# Mutating an antibody Fv against a CdiI immunity protein

The target is a CdiI immunity protein domain-containing protein from Alphaproteobacteria.

Target sequence: MRASPEFLKFGRWFMQDISGGAPTLDEMYDFVLNLFRGEERVRLRQFIDRALREASDETLKGLWKETDADIYFPTAQDLRAFLTGARDRL

Starting Fv, numbered sequentially along its heavy (H:) and light (L:) chains: VH: EVQLVESGGGLVQPGGSLRLSCVASGLSIEGRAFSWVRQAPGKGLEWVSAISNIGSKTYYSDSVKGRFTISRDSSMNTLYLQMDSLRVEDTAVYFCARIVFSLDFFPIIFRPFYEYWGQGTLVTVSS VL: QSVVTQPPSVSAAPGQKVTISCSGGSFDDDGYYVSWYQQLPGTAPKLLIYDNSRRFSGIPDRFSGSKSGTSATLDITGLQTGDEADYYCGTSDTSSGREVFGGGTKLTVL

Predicted complex (target, then binder):
């Protein structure tokens, strides 16, 4: 499984400095997910949903690494929880 | 391949100014956080300054606060350190480094560490 | 800010194991995590370990880190002459992008 263009964009822009203050998780999601409109949002949600159903822990870590995000997750379980939160908001 | 390349170092008298550049290749600096770290000859590593992902926050060590300014130009893919009112104790090799964060989930905690480093540029402050 | 302490030097023979320690008064606080950086002579630092024990991409498993109580350690097994370098531990300030570095440990491979 390879990262979709939408997933690459999502990981690329998920970052610590959202509002100039200490962001909440909801603020981080809102900032990044508001970059996606129309069919782009649908494709992102579909990709995340598929990855959560089908990817092994190692595959999922690899997908996240492909995004070149500045965020590292301590465990695959943390990454799965994070991606679930994003999917549920799409 | 990601590379960070510093330049702009040189010899300057006390009270003088220099601007250091850090040019990134294989990595866009837009939306990414960076630090400057220095190392005096024969000494250890010392953090100097950081700029946040969007650049809304800048941070300085007490030793440089008010004299140094970190900035960037995303169109040039370049990070800068403007150094004013230079002192002999500012003599060092200056490195730029990409900051990345380890994220705990519940509560949200960001722990920075330095993923990639440039090779450094030497600043010598001497009369 | 707490002082972070490393021994100034350690040495061991090729093929042996060495342990480099890093200690600080705040290390028993749950909010302090340790990274390790290698600096070969005349070169830039290179990330080895983050989050106490996580190896960075491409770092061989003969490098390992741990943290317990007020102390963190970097273990290097199967020492090679190319491992001769200065090693720095660093701790993160969760409120900024700052690392606080130890004084460095010079590893000599005899």
């Amino acid at each position: 499984m390879r990262a979709s263009p939408e997933f690459l964009k999502f990981g690329r822009w998920f970052m610590q400095d959202i509002s100039g203050g200490a962001p909440t998780l909801d603020e981080m999601y809102d900032f990044v997910l508001n970059l996606f409109r129309g069919e782009e949002r649908v494709r992102l949600r579909q990709f995340i949903d598929r990855a959560l159903r089908e990817a092994s822990d190692e595959t999922l870590k690899g997908l996240w690494k492909e995004t070149d995000a500045d965020i590292y997750f301590p465990t695959a379980q943390d990454l799965r929880a994070f991606l679930t939160g994003a999917r549920d908001r799409l | 391949e990601v590379q960070l390349v510093e330049s702009g170092g040189g010899l300057v008298q006390p009270g003088g100014s220099l601007r250091l550049s850090c040019v990134a290749s294989g990595l866009s600096i837009e939306g990414r956080a960076f630090s400057w770290v220095r190392q005096a000859p024969g000494k250890g590593l010392e953090w100097v300054s950081a700029i946040s992902n969007i650049g809304s926050k800048t941070y300085y060590s007490d030793s440089v606060k008010g004299r140094f300014t970190i900035s960037r130009d995303s169109s040039m893919n370049t990070l800068y350190l403007q150094m004013d009112s230079l002192r002999v104790e500012d003599t060092a090799v200056y490195f730029c480094a990409r900051i990345v964060f380890s994220l705990d989930f519940f509560p949200i905690i960001f722990r920075p560490f330095y993923e990639y480093w440039g090779q450094g540029t030497l600043v010598t402050v001497s009369s | 800010q707490s002082v972070v302490t490393q021994p100034p030097s350690v040495s061991a023979a090729p093929g042996q194991k060495v342990t480099i320690s890093c200690s600080g008064g705040s290390f028993d606080d749950d909010g302090y995590y340790v990274s390790w950086y290698q600096q070969l002579p005349g070169t830039a630092p290179k990330l080895l370990i983050y989050d106490n024990s996580r190896r960075f991409s491409g770092i061989p498993d003969r490098f390992s880190g741990s943290k317990s109580g007020t102390s963190a350690t970097l273990d290097i097994t199967g020492l090679q002459t190319g491992d001769e370098a200065d090693y720095y531990c660093g701790t993160s300030d969760t409120s900024s992008g700052r690392e606080v570095f130890g004084g460095g440990t010079k590893l000599t491979v005899l």

Every structure and outcome here is a computed prediction, and none rests on measurement.

## Trial 1: H:R98E

In the starting design, our first reference, H:R98 of CDR-H3 forms a salt bridge with target D68 and hydrogen-bonds to its backbone. (Target residues carry no prefix.) The mutation reverses the charge.

Computed binding goes down sharply, and the reference stays. The model cannot place the complex reliably, so the new contacts are unknown. A glutamate would presumably repel the aspartate that arginine attracts.

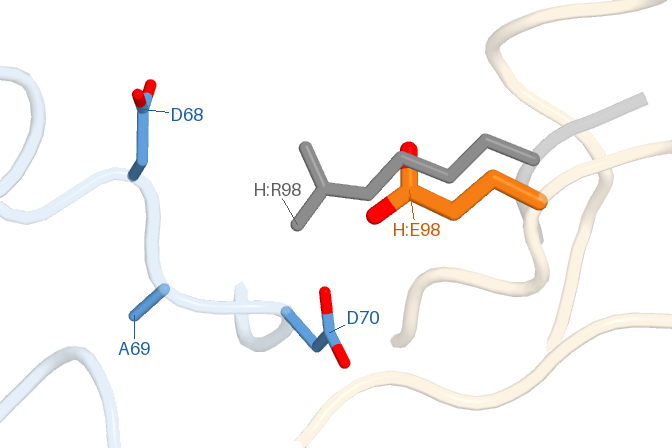
H:R98E near D68, A69 and D70, with the old side chain gray, the new one orange and target residues blue. In every panel, a dashed line is a polar contact in that particular model; some don't hold up in repeat predictions, and the text doesn't count them.

## Trial 2: H:N53Q, H:L103F and L:R54Y

H:N53 in CDR-H2 touches M15 and hydrogen-bonds to D70. H:L103 in CDR-H3 lies against I71 and F73, pairing its backbone with that of Y72. L:R54 in CDR-L2 rests on P74 and bonds to its backbone.

This variant is predicted to bind better and becomes the reference. The longer H:Q53 adds hydrogen bonds to the backbone of Q16 and I18, H:F103 also reaches M28, and L:Y54 stays on P74 without the hydrogen bond. Extra reach and nonpolar contact may both help, but the credit is shared.

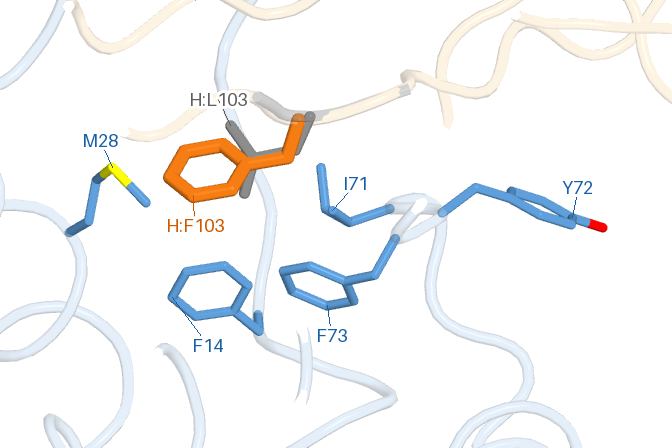
H:L103F with F14, M28, I71, Y72 and F73.

## Trial 3: H:G55R and H:F101Y

H:G55 in CDR-H2 has no lasting target contact. H:F101 in CDR-H3 touches I18 and I71, and its backbone pairs with D70 and Y72.

The pair is expected to enhance affinity, and both mutations join the reference. H:R55 forms a salt bridge with D17, while H:Y101 keeps the phenylalanine's contacts. The new charge pairing is a plausible cause, though neither mutation is tested alone.

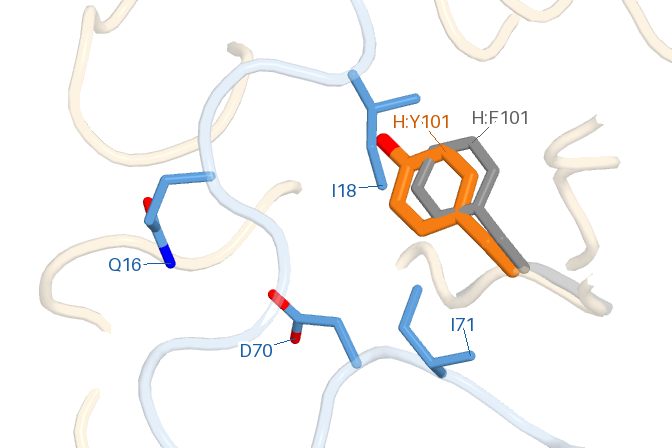
H:F101Y with Q16, I18, D70 and I71.

## Trial 4: H:R32V and H:I54F

H:R32 in CDR-H1 bonds to the D68 backbone and forms a salt bridge with D70, while lying against the like-charged R12. H:I54 in CDR-H2 touches W13 and Q16.

By the model, this design is far less likely to bind, so it is dropped. H:F54 contacts W13, M15 and F31, but H:V32 only grazes R12 and M15. Losing arginine's polar bonds may outweigh anything the ring offers.

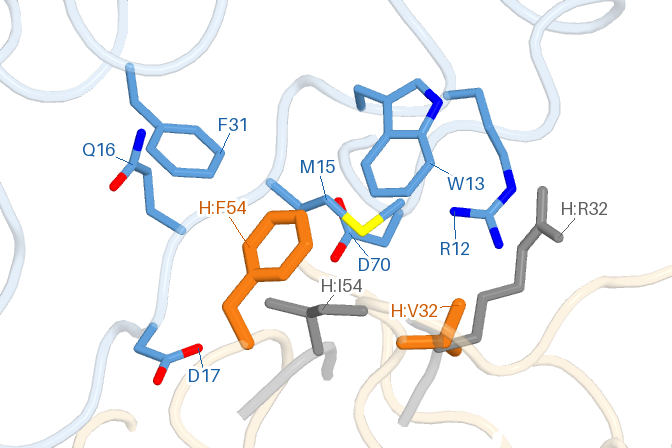
H:I54F and H:R32V with R12, W13, M15, Q16, D17, F31 and D70.

## Trial 5: H:R32K and H:Y101R

Lysine keeps the charge of H:R32, the partner of D68 and D70. Arginine replaces the H:Y101 ring that lies against I18 and I71.

These mutations are expected to hurt badly, and neither is kept. H:K32 remains near R12 but loses the bonds to both aspartates, suggesting that charge alone cannot replace arginine's reach and shape. H:R101 keeps its backbone pairing but trades the isoleucines for Q16. Either loss could matter.

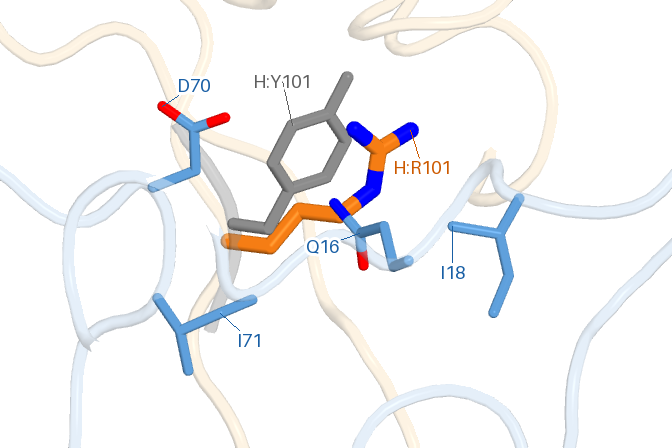
H:Y101R with Q16, I18, D70 and I71.

## Trial 6: H:F105Y

H:F105 in CDR-H3 sits against the helical residues L25, A81 and F82. Tyrosine adds a hydroxyl to its ring.

Computed binding goes down, so phenylalanine stays. H:Y105 touches the same residues, and some hydrogen bonds shift around CDR-H1 and CDR-H2. The local contacts do not explain the result, although a polar group may be costly on this nonpolar patch.

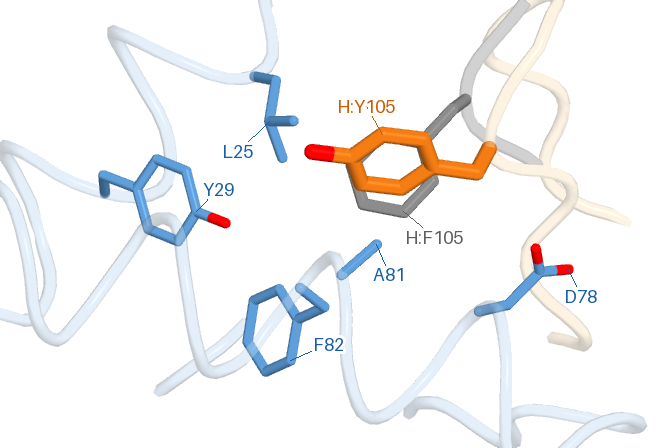
H:F105Y with L25, Y29, D78, A81 and F82.

## Trial 7: H:V100G

H:V100 touches D70 and Y72, just before the stretch of CDR-H3 that pairs with the target's backbone. Glycine removes its side chain.

The variant is predicted to bind better and takes over as the reference. H:G100 has little contact with either residue, while H:S52 regains a hydrogen bond to D17 seen in the starting design. The cause is unclear, but glycine may relieve crowding or let the loop settle more easily.

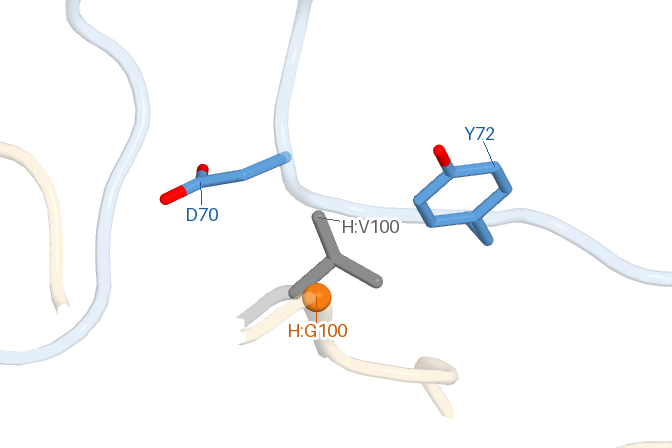
H:V100G with D70 and Y72.

## Trial 8: H:R32G

In this reference, H:R32 forms salt bridges with both D68 and D70, bonds to the D68 backbone and lies against R12.

Glycine is expected to reduce affinity greatly and is rejected. H:G32 only brushes D70, and new bonds from H:R98 to the D68 and A69 backbone do not compensate. This lone mutation shows the position's importance in the model, probably for gripping the acidic loop, and fits the valine and lysine results.

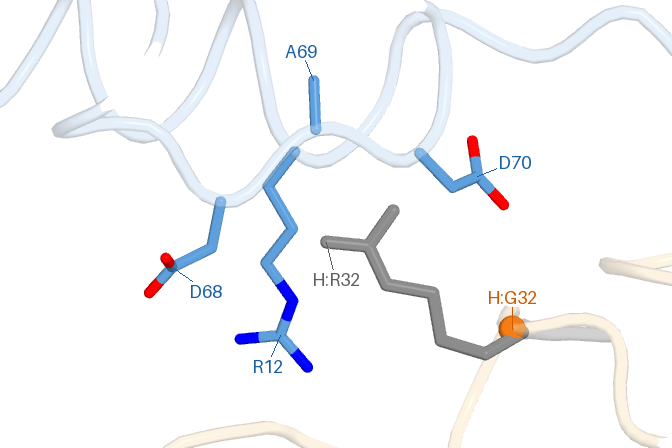
H:R32G with R12, D68, A69 and D70.

## Trial 9: H:S52N, H:I54H and H:F110A

H:S52 hydrogen-bonds to D17. H:I54 now contacts W13, M15 and F31, and H:F110 in CDR-H3 nestles among F14, Q16, M28 and I71.

Computed binding falls steeply, leaving the reference unchanged. H:N52 still bonds to D17, but H:H54 only skims D17 and H:A110 scarcely reaches I18. Both largely hydrophobic patches lose their partner, which probably explains the fall.

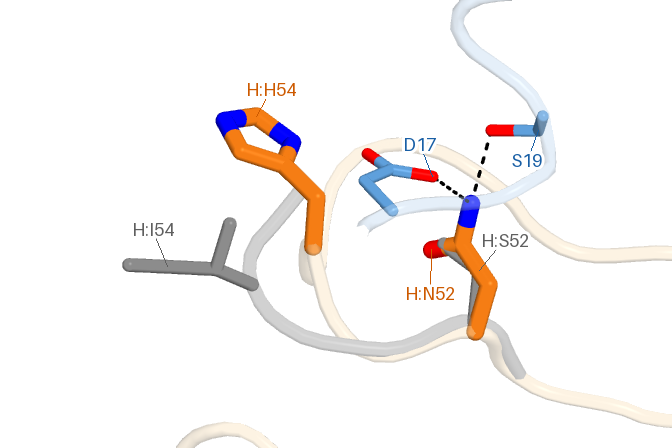
H:I54H and H:S52N with D17 and S19, the old binder overlaid on the new pose.

## Trial 10: H:L27I, H:F110V and L:Y54F

H:L27 in CDR-H1 has only marginal contact with D68. H:F110 spans F14, Q16, M28 and I71, and L:Y54 rests on P74.

The design is predicted to bind much worse and is set aside. H:I27 and L:F54 behave like their predecessors, whereas H:V110 touches only I18. It is the main suspect: like alanine, valine seems too small to fill the ring's place.

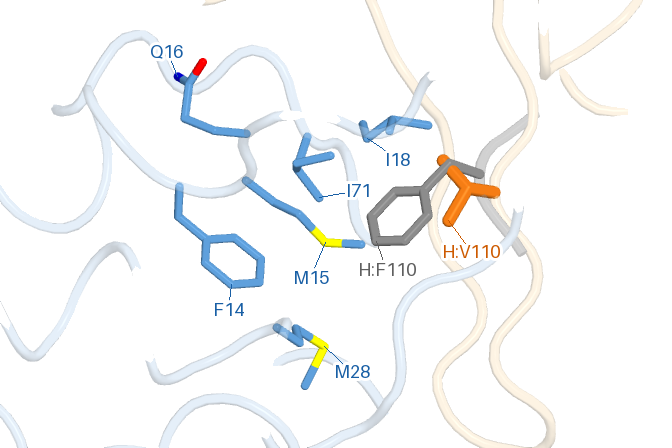
H:F110V with F14, M15, Q16, I18, M28 and I71.

## Trial 11: H:R55G, H:F103L and H:E115D

Two positions return to their starting residues: H:R55, now lying along D17, I18 and S19, and H:F103, which touches F73 and pairs with the Y72 backbone. H:E115 in CDR-H3, which hydrogen-bonds to Y72, is shortened.

The combination is expected to hurt and is not adopted. H:G55 hardly meets D17, while H:L103 touches I71 and F73, and H:D115 still bonds to Y72. H:R98 also loses its D68 salt bridge. That loss, or the one at H:55, may be responsible.

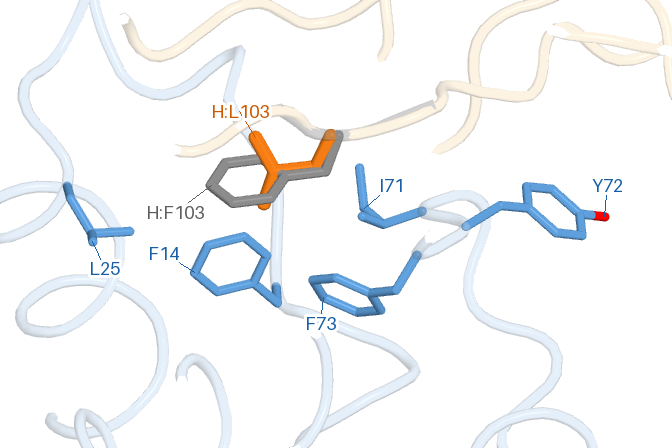
H:F103L with F14, L25, I71, Y72 and F73.

## Trial 12: H:A33K and H:F103M

H:A33 in CDR-H1 makes only slight contact with D70. H:F103, beside F73, exchanges its ring for a flexible chain.

The model makes this variant much less likely to bind, and the reference holds. H:M103 keeps the backbone pairing and touches I71 and F73. H:K33 gains a salt bridge with D17, but H:S52, H:I54 and H:R55 all lose their hydrogen bonds to that residue. Lysine may be displacing a better arrangement.

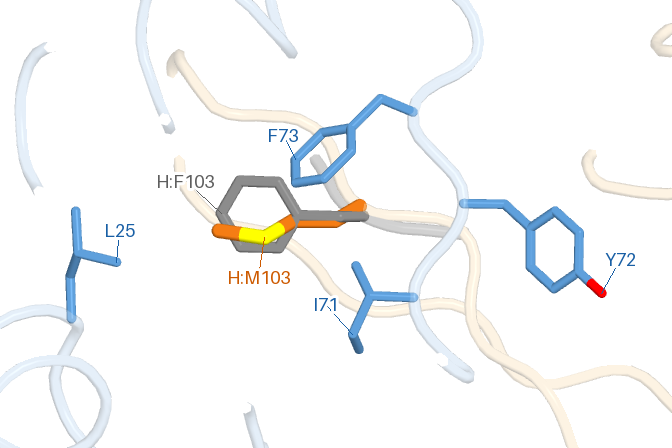
H:F103M with L25, I71, Y72 and F73.

## Trial 13: H:E115D and L:S92N

H:E115 touches and hydrogen-bonds to Y72, while L:S92 in CDR-L3 has no persistent target contact.

Together the mutations are expected to reduce affinity, so both are discarded. H:D115 keeps its Y72 contacts, and L:N92 stays clear of the target. As in trial 11, H:R98 loses its D68 salt bridge, hinting at an indirect cost of the shorter acid.

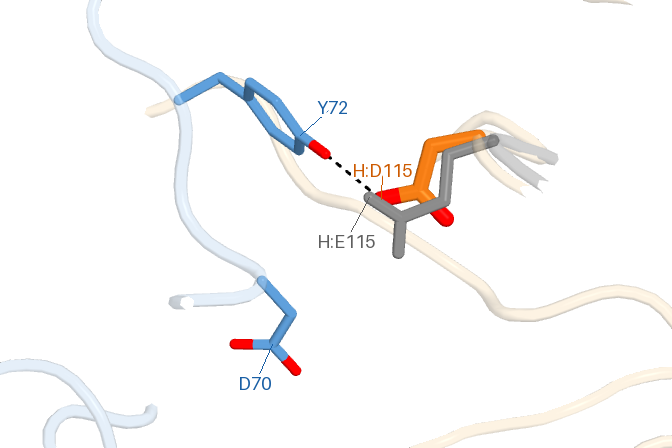
H:E115D with D70 and Y72.

## Trial 14: H:S28Y, H:R55H and H:F105V

H:S28 in CDR-H1 just brushes R12. H:R55 runs along D17 to S19, and H:F105 covers L25, D78, A81 and F82.

Computed binding goes down, and none of these is carried forward. H:Y28 leans on R12 and H:H55 extends to G20, but H:V105 keeps only a faint touch on L25. Uncovering the helical patch probably costs more than the added contacts return.

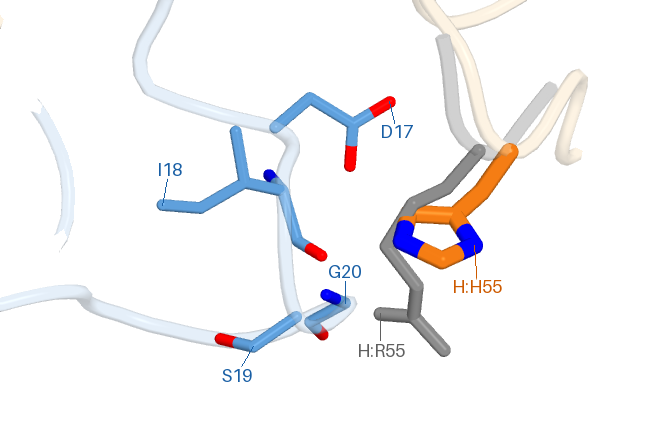
H:R55H with D17, I18, S19 and G20.

## Trial 15: H:S102R, L:Y54H and L:S57V

H:S102 in CDR-H3 lightly touches Y72 and P74. In CDR-L2, L:Y54 rests on P74 and L:S57 hydrogen-bonds to K65.

This variant is predicted to bind worse, so the reference stands. H:R102 reaches P74 as L:H54 nearly loses it, and L:V57 touches K65 without a hydrogen bond. The light-chain losses may account for the result.

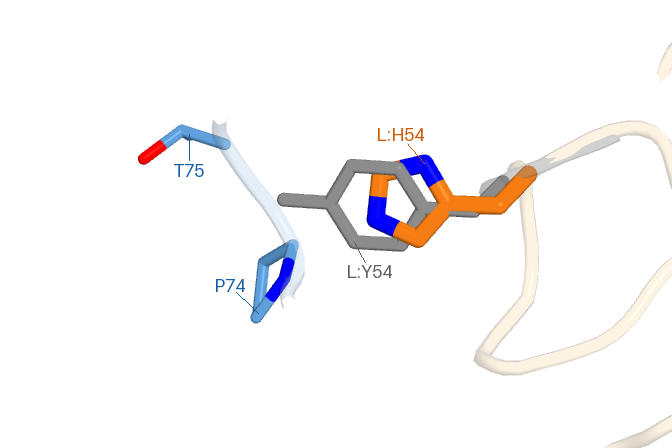
L:Y54H with P74 and T75.

## The final design

The best design is the reference from trial 7, carrying H:N53Q, H:G55R, H:V100G, H:F101Y, H:L103F and L:R54Y. It is predicted to bind far better than the start, with a confidently modelled interface.

Final sequences: VH: EVQLVESGGGLVQPGGSLRLSCVASGLSIEGRAFSWVRQAPGKGLEWVSAISQIRSKTYYSDSVKGRFTISRDSSMNTLYLQMDSLRVEDTAVYFCARIGYSFDFFPIIFRPFYEYWGQGTLVTVSS VL: QSVVTQPPSVSAAPGQKVTISCSGGSFDDDGYYVSWYQQLPGTAPKLLIYDNSYRFSGIPDRFSGSKSGTSATLDITGLQTGDEADYYCGTSDTSSGREVFGGGTKLTVL

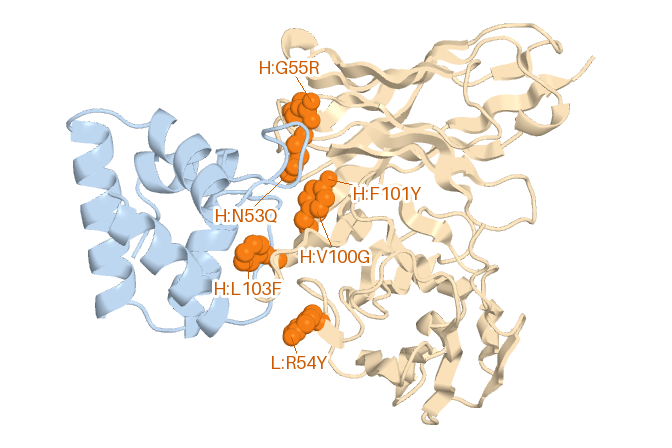
The final complex, with the target pale blue, the binder pale orange and the side chains that differ from the start as orange spheres.

## What this target wants

The predictions favor arginines at H:32 and H:98, facing the acidic D68–D70 loop, and both positions have support from single mutations. Beside them, CDR-H3 pairs its backbone with D70 and Y72 through H:101 and H:103, which are aromatic in the best design, and glycine is preferred over valine at H:100.

Nonpolar patches appear to want phenylalanine at H:105, against L25, A81 and F82, and at H:110, against F14, M28 and I71. With evidence only from combined mutations, the model also favors H:Q53, H:I54 and H:R55 around M15 to S19, glutamate at H:115 beside Y72, and L:Y54 on P74.

The predictions argue against replacing the H:32 arginine, even with lysine, putting an acid at H:98, adding a hydroxyl at H:105, shrinking H:105 or H:110, and gaining a salt bridge at the expense of the hydrogen bonds around D17.